# Side-chain swaps in an antibody designed against SRP19

The starting design was an antibody Fv, a pair of heavy and light variable domains, set against the SRP19 subunit of the signal recognition particle from Carpediemonas membranifera. All structures and binding changes here came from a computational model, and none was measured.

Target sequence: MYGSTRTRTMSEEWARWRVLWPINFDVARTSRYRIVTKGKAVQNPDYNLLLDGVKKTGVNFHEEPNKRHPADFFTSGRIRFSLEGNDSFTSKLQFYFAVADAMKAIQTERAEAAAAAAAAARKGQPQAKGKGQGKKAASNKPKKPRKRR

Starting design: VH: DVQLQESGPSLVKPSQTLSLTCSVTGDSSSDGQWSWIRKFPGNRLEYMGFVNYFGRTRYNPSLKSRISITRDTSKNQYYLDLNSVTTEDTATYYCANTNMEYWGQGTLVTVSA VL: DIVLTQSPATLSVTPGNSVSLSCRASQSISLYLHWYQQKSHESPRLLIKYATELVSGIPSRFSGSGSGTDFTLSINSVETEDFGMYFCQQSRGYPYTFGGGTKLEIK

Antibody residues are labelled heavy or light and numbered sequentially along each chain, without a standard antibody numbering scheme.

Heavy Y53 and F54, in the CDR-H2 loop, lay against a helical patch formed by target K56, T57, A98 and A102. Heavy R56 and R58 reached the target loop running from E84 to F89, which light R92 and Y96 also touched. The light chain's CDR-L1 and CDR-L2 loops covered target M10, E13, W14, W17 and N60. This design was the first reference, the running best on which each variant was built and against which it was judged.

1. Heavy S29→T, in CDR-H1, was predicted to weaken binding sharply. The serine's backbone had hydrogen-bonded to target K56, while the threonine could not be placed reliably. Its extra methyl group may have disturbed the loop, but no contacts confirmed this. The reference stayed unchanged.

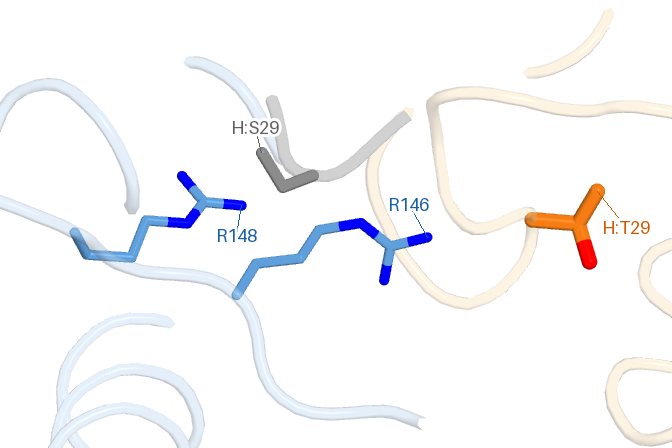
Heavy S29→T laid onto the earlier design's pose, with the old side chain gray, the new one orange, and target R146 and R148 blue. Only one of the repeated predictions is pictured each time, with dashes for its possible hydrogen bonds; the discussion ignores those that don't recur across predictions.

2. Light S30→F, in CDR-L1, was computed to be unfavorable. Serine had made a hydrogen bond to target E13, which a phenyl ring cannot supply. The variant's pose was too uncertain to establish a cause, and the swap was dropped.

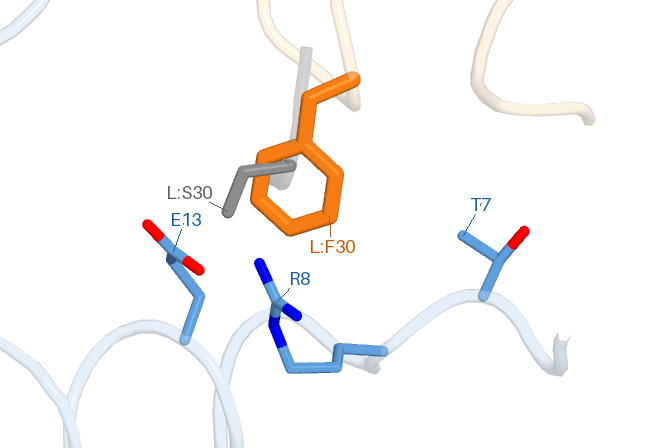
Light S30→F with target T7, R8 and E13.

3. With heavy F54→H and light S30→D, the modelled interaction got much weaker. The phenylalanine had rested on target T57 and A98, and the serine had bonded to target E13. Histidine is more polar than phenylalanine, and aspartate could repel E13, so either might have hurt. No dependable pose emerged to test these ideas, and neither swap was kept.

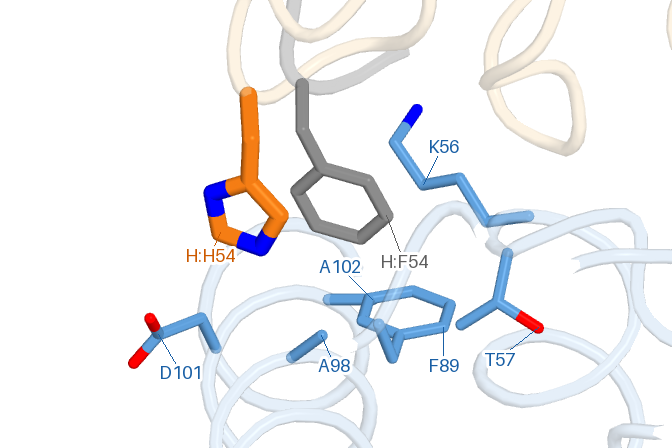
Heavy F54→H with target K56, T57, F89, A98 and A102.

4. Heavy R56→I with light Y32→F was predicted to be advantageous. Isoleucine gave up arginine's hydrogen bonds to the backbone of target D87 and S88 but still leaned on S88. Phenylalanine lost tyrosine's hydrogen bonds to target W17 and S82, yet nestled against both and against N60. Light Y96 also gained packing with target G85. Hydrogen bonds must repay the cost of stripping water from polar groups, and perhaps these had not. The pair entered the reference, their separate contributions unknown.

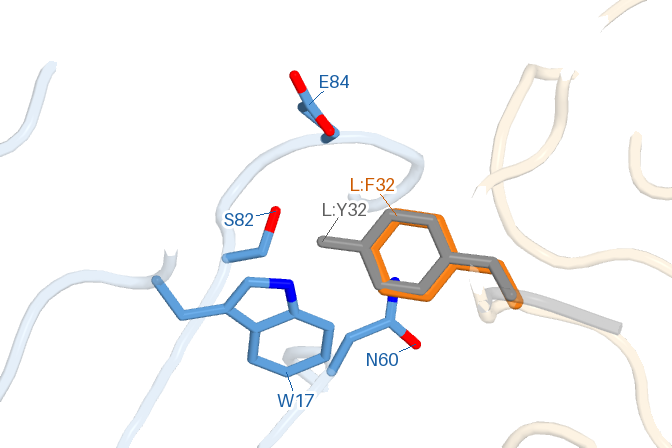
Light Y32→F with target W17, N60, S82 and E84.

5. Heavy Q33→K, in CDR-H1, was expected to enhance affinity. Glutamine had lain against target G58, whereas lysine formed a salt bridge with target D87. The pose shifted, bringing heavy F50 onto target D87, heavy F54 onto K56 and light Y50 onto M10. In exchange, heavy I56 left target S88, light S30 left E13 and light L31 left W14. Pairing a positive charge with the acidic loop plausibly drove the gain, though the repacking may have contributed. This variant became the reference.

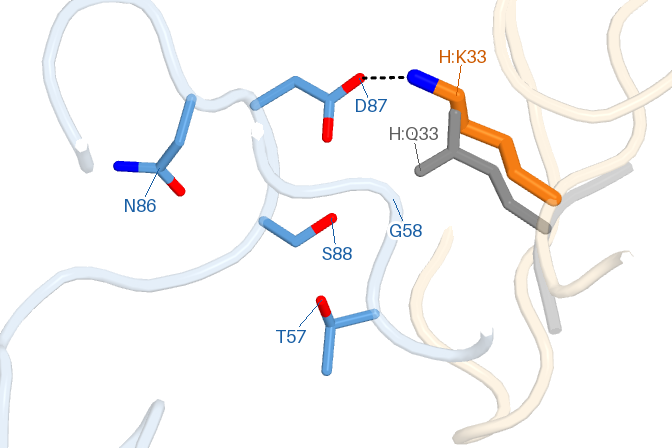
Heavy Q33→K with target T57, G58, N86, D87 and S88.

6. Light F32→M plus light Y96→F was predicted to weaken binding. Light F32 had been touching target N60 and E84, while methionine touched W17 and N60. Without its hydroxyl, light residue 96 lost its hydrogen bond to target D87 and settled against G85. Some earlier contacts returned, but the heavy K33 salt bridge and heavy F50 packing at D87 disappeared. A looser hold on that aspartate was a likely cause, and both swaps were discarded.

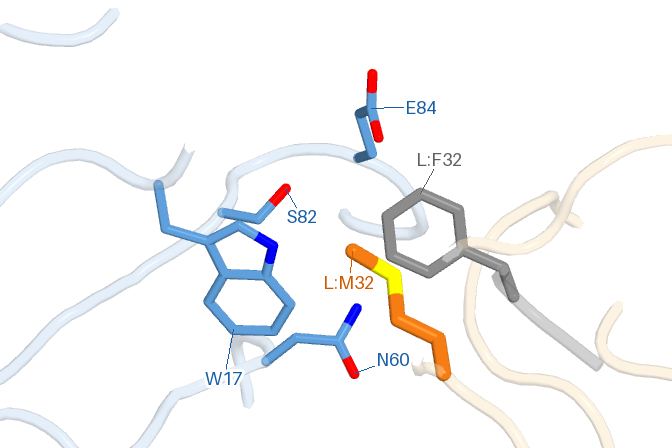
Light F32→M with target W17, N60, S82 and E84.

7. Heavy Y53→I and heavy F54→N together were predicted to be severely damaging. In the reference, the tyrosine covered target K56 and A102, and the phenylalanine sat among K56, T57, F89, A98 and A102. The variant had no trustworthy pose, but smaller side chains probably could not cover this patch as the rings had. Both aromatics stayed.

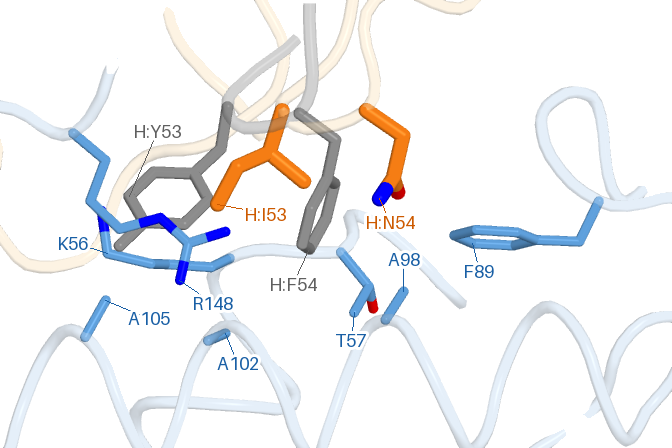
Heavy Y53→I and F54→N with target K56, T57, F89, A98 and A102.

8. Heavy S29→E with heavy R58→A was computed to be strongly unfavorable. Glutamate kept the backbone hydrogen bond to target K56 and added a salt bridge to R110, but it also approached the negatively charged target D52. Alanine touched target D87 without arginine's hydrogen bond to its backbone. The pose moved, and light Y96 lost its hydrogen bond to D87 too. Charge repulsion, the losses at D87 or both may have outweighed the new bridge. The reference stood.

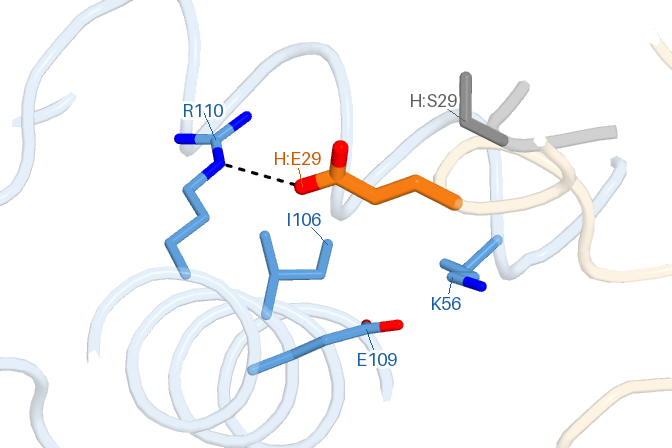
Heavy S29→E with target K56, I106, E109 and R110.

9. After heavy Y53→W and light R92→K, the modelled interaction got weaker. Lysine preserved arginine's salt bridge with target E84, and tryptophan added target A105 to tyrosine's contacts with K56 and A102. However, neighbouring heavy F54 came away from K56 and A102, suggesting that the larger ring had crowded it. A cost from the lysine could not be excluded, and neither swap went forward.

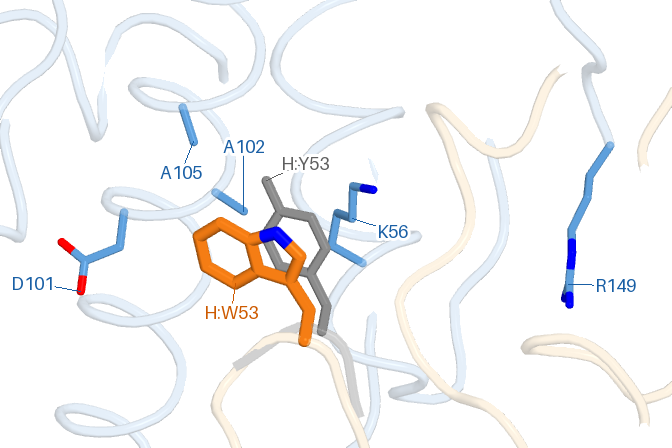
Heavy Y53→W with target K56, D101, A102 and A105.

10. Heavy R58→Y combined with light L31→H was expected to reduce affinity greatly. Tyrosine lay against target D87 instead of hydrogen-bonding to its backbone, and histidine kept leucine's contact with target M10 but not E13. In the shifted pose, heavy I56 reached target S88 and F89, while the heavy K33 salt bridge and heavy F50 packing at D87 were lost. Disruption around D87 again offered a possible explanation. The pair was set aside.

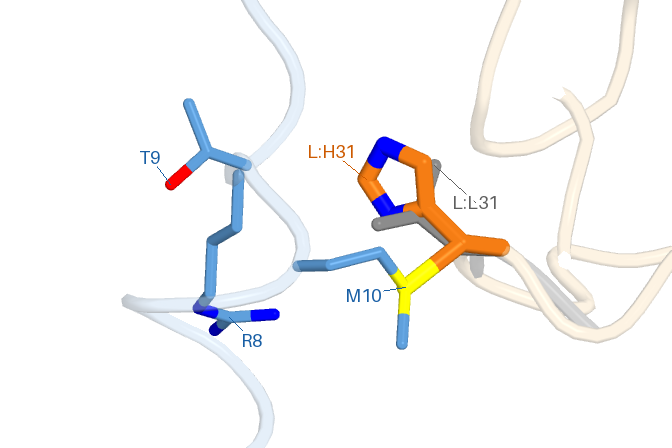
Light L31→H with target R8, T9 and M10, the old binder laid onto the new pose.

11. Light S30→M and light L31→Y together were predicted to strengthen binding. The serine had by now only grazed target E13, whereas methionine reached E84. Tyrosine kept leucine's contacts with target M10 and E13 and extended to T9, and light F32 picked up target G85. The longer side chains probably filled out this part of the interface, though neither could be credited alone. Both joined the reference.

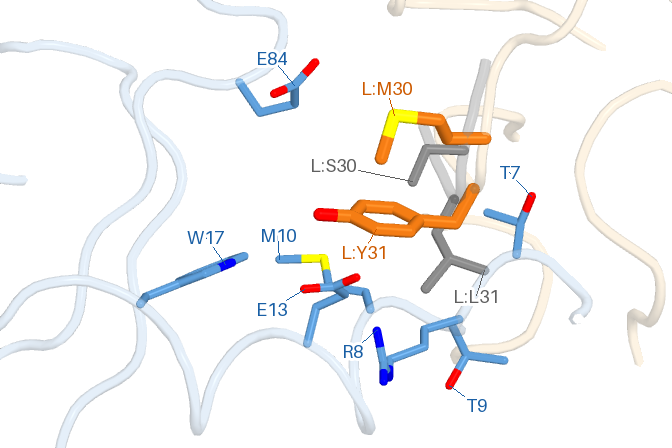
Light S30→M and L31→Y with target T9, M10, E13, W17 and E84.

12. Heavy G32→K plus heavy F50→Y was computed to be highly unfavorable. Glycine had scarcely met target K55 and K56, while lysine pressed against K56 and G58. Tyrosine retained the packing with target D87 and added hydrogen bonds to D87 and S88. Elsewhere, hydrogen bonds from heavy S30 to target K55 and from the heavy D31 backbone to K56 vanished, as did light Y50's packing with target N60. Replacing the flexible glycine may have distorted CDR-H1, although the tyrosine could also have been responsible. The reference was retained.

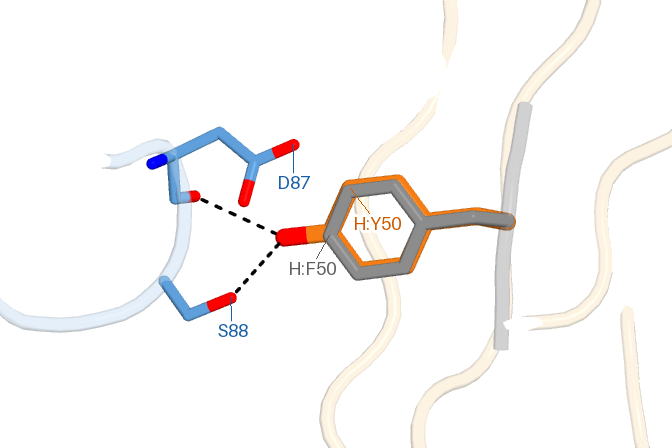
Heavy F50→Y with target D87 and S88.

13. Light Y31→F with light Y94→L was expected to reduce affinity. Phenylalanine still met target M10 and E13 but no longer T9. Leucine packed against target D87, which light Y94 had only brushed, and heavy R58 gained a hydrogen bond to the backbone of target S88. The shorter reach at light 31, or a greasy group beside the charged D87, might explain the decline. Both tyrosines stayed.

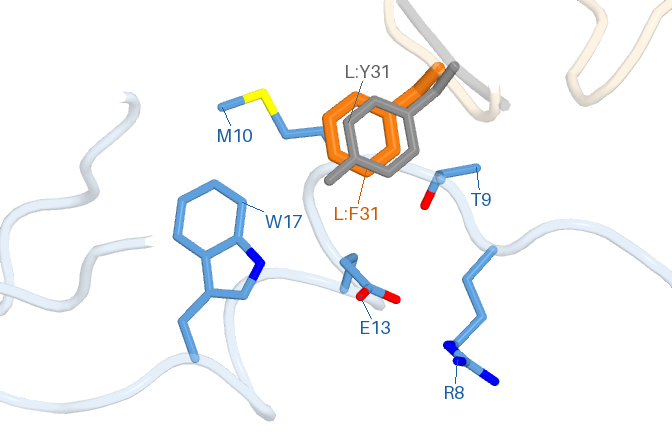
Light Y31→F with target R8, T9, M10, E13 and W17.

14. Heavy F50→H was predicted to be very damaging. Phenylalanine had rested against target D87, but histidine found no lasting contact. The pose shifted, heavy R58 traded its hydrogen bond to the D87 backbone for simple packing, and light M30 moved from target E84 to M10 and E13. This lone swap suggested that the phenyl ring helped seat the antibody on the acidic loop. The reference kept its phenylalanine.

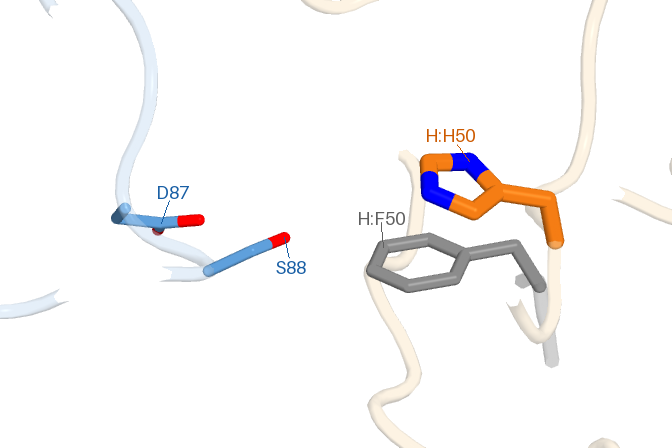
Heavy F50→H with target D87 and S88.

The best design overall was variant 11, carrying heavy Q33→K and R56→I with light S30→M, L31→Y and Y32→F. It was predicted to bind far more strongly than the starting design, and its interface was modelled with confidence.

Final design: VH: DVQLQESGPSLVKPSQTLSLTCSVTGDSSSDGKWSWIRKFPGNRLEYMGFVNYFGITRYNPSLKSRISITRDTSKNQYYLDLNSVTTEDTATYYCANTNMEYWGQGTLVTVSA VL: DIVLTQSPATLSVTPGNSVSLSCRASQSIMYFLHWYQQKSHESPRLLIKYATELVSGIPSRFSGSGSGTDFTLSINSVETEDFGMYFCQQSRGYPYTFGGGTKLEIK

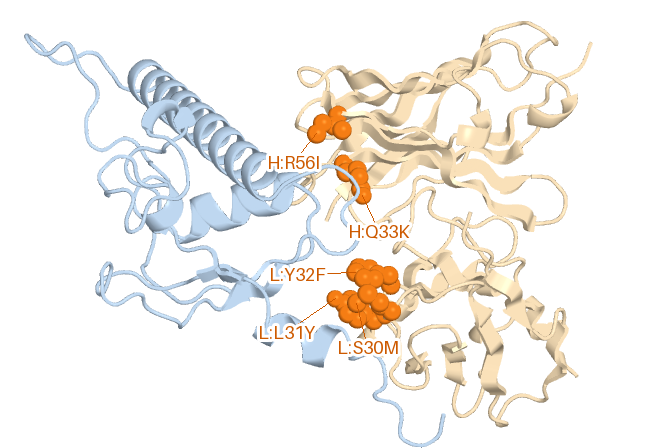
The whole final complex, with the target pale blue, the antibody pale orange and the side chains that differ from the start as orange spheres.

For this target, the predictions favored a close hold on the acidic loop. Target D87 was best served by a positive lysine at heavy 33, a phenyl ring at heavy 50, and hydrogen bond donors at heavy R58 and light Y96, while light R92 paired with target E84. On the helical patch, they favored aromatic heavy Y53 and F54, alongside CDR-H1 hydrogen bonds to target K55 and K56. They also favored light M30, Y31 and F32 packing across target T9, M10, E13, E84 and G85, although these residues, like heavy I56, arrived only in paired swaps.

The clearest things to avoid, each tested alone, were threonine at heavy 29, histidine at heavy 50 and phenylalanine at light 30. Paired swaps also argued against small or polar replacements for heavy F54, and against gaining new contacts at the expense of those around target D87 and K56.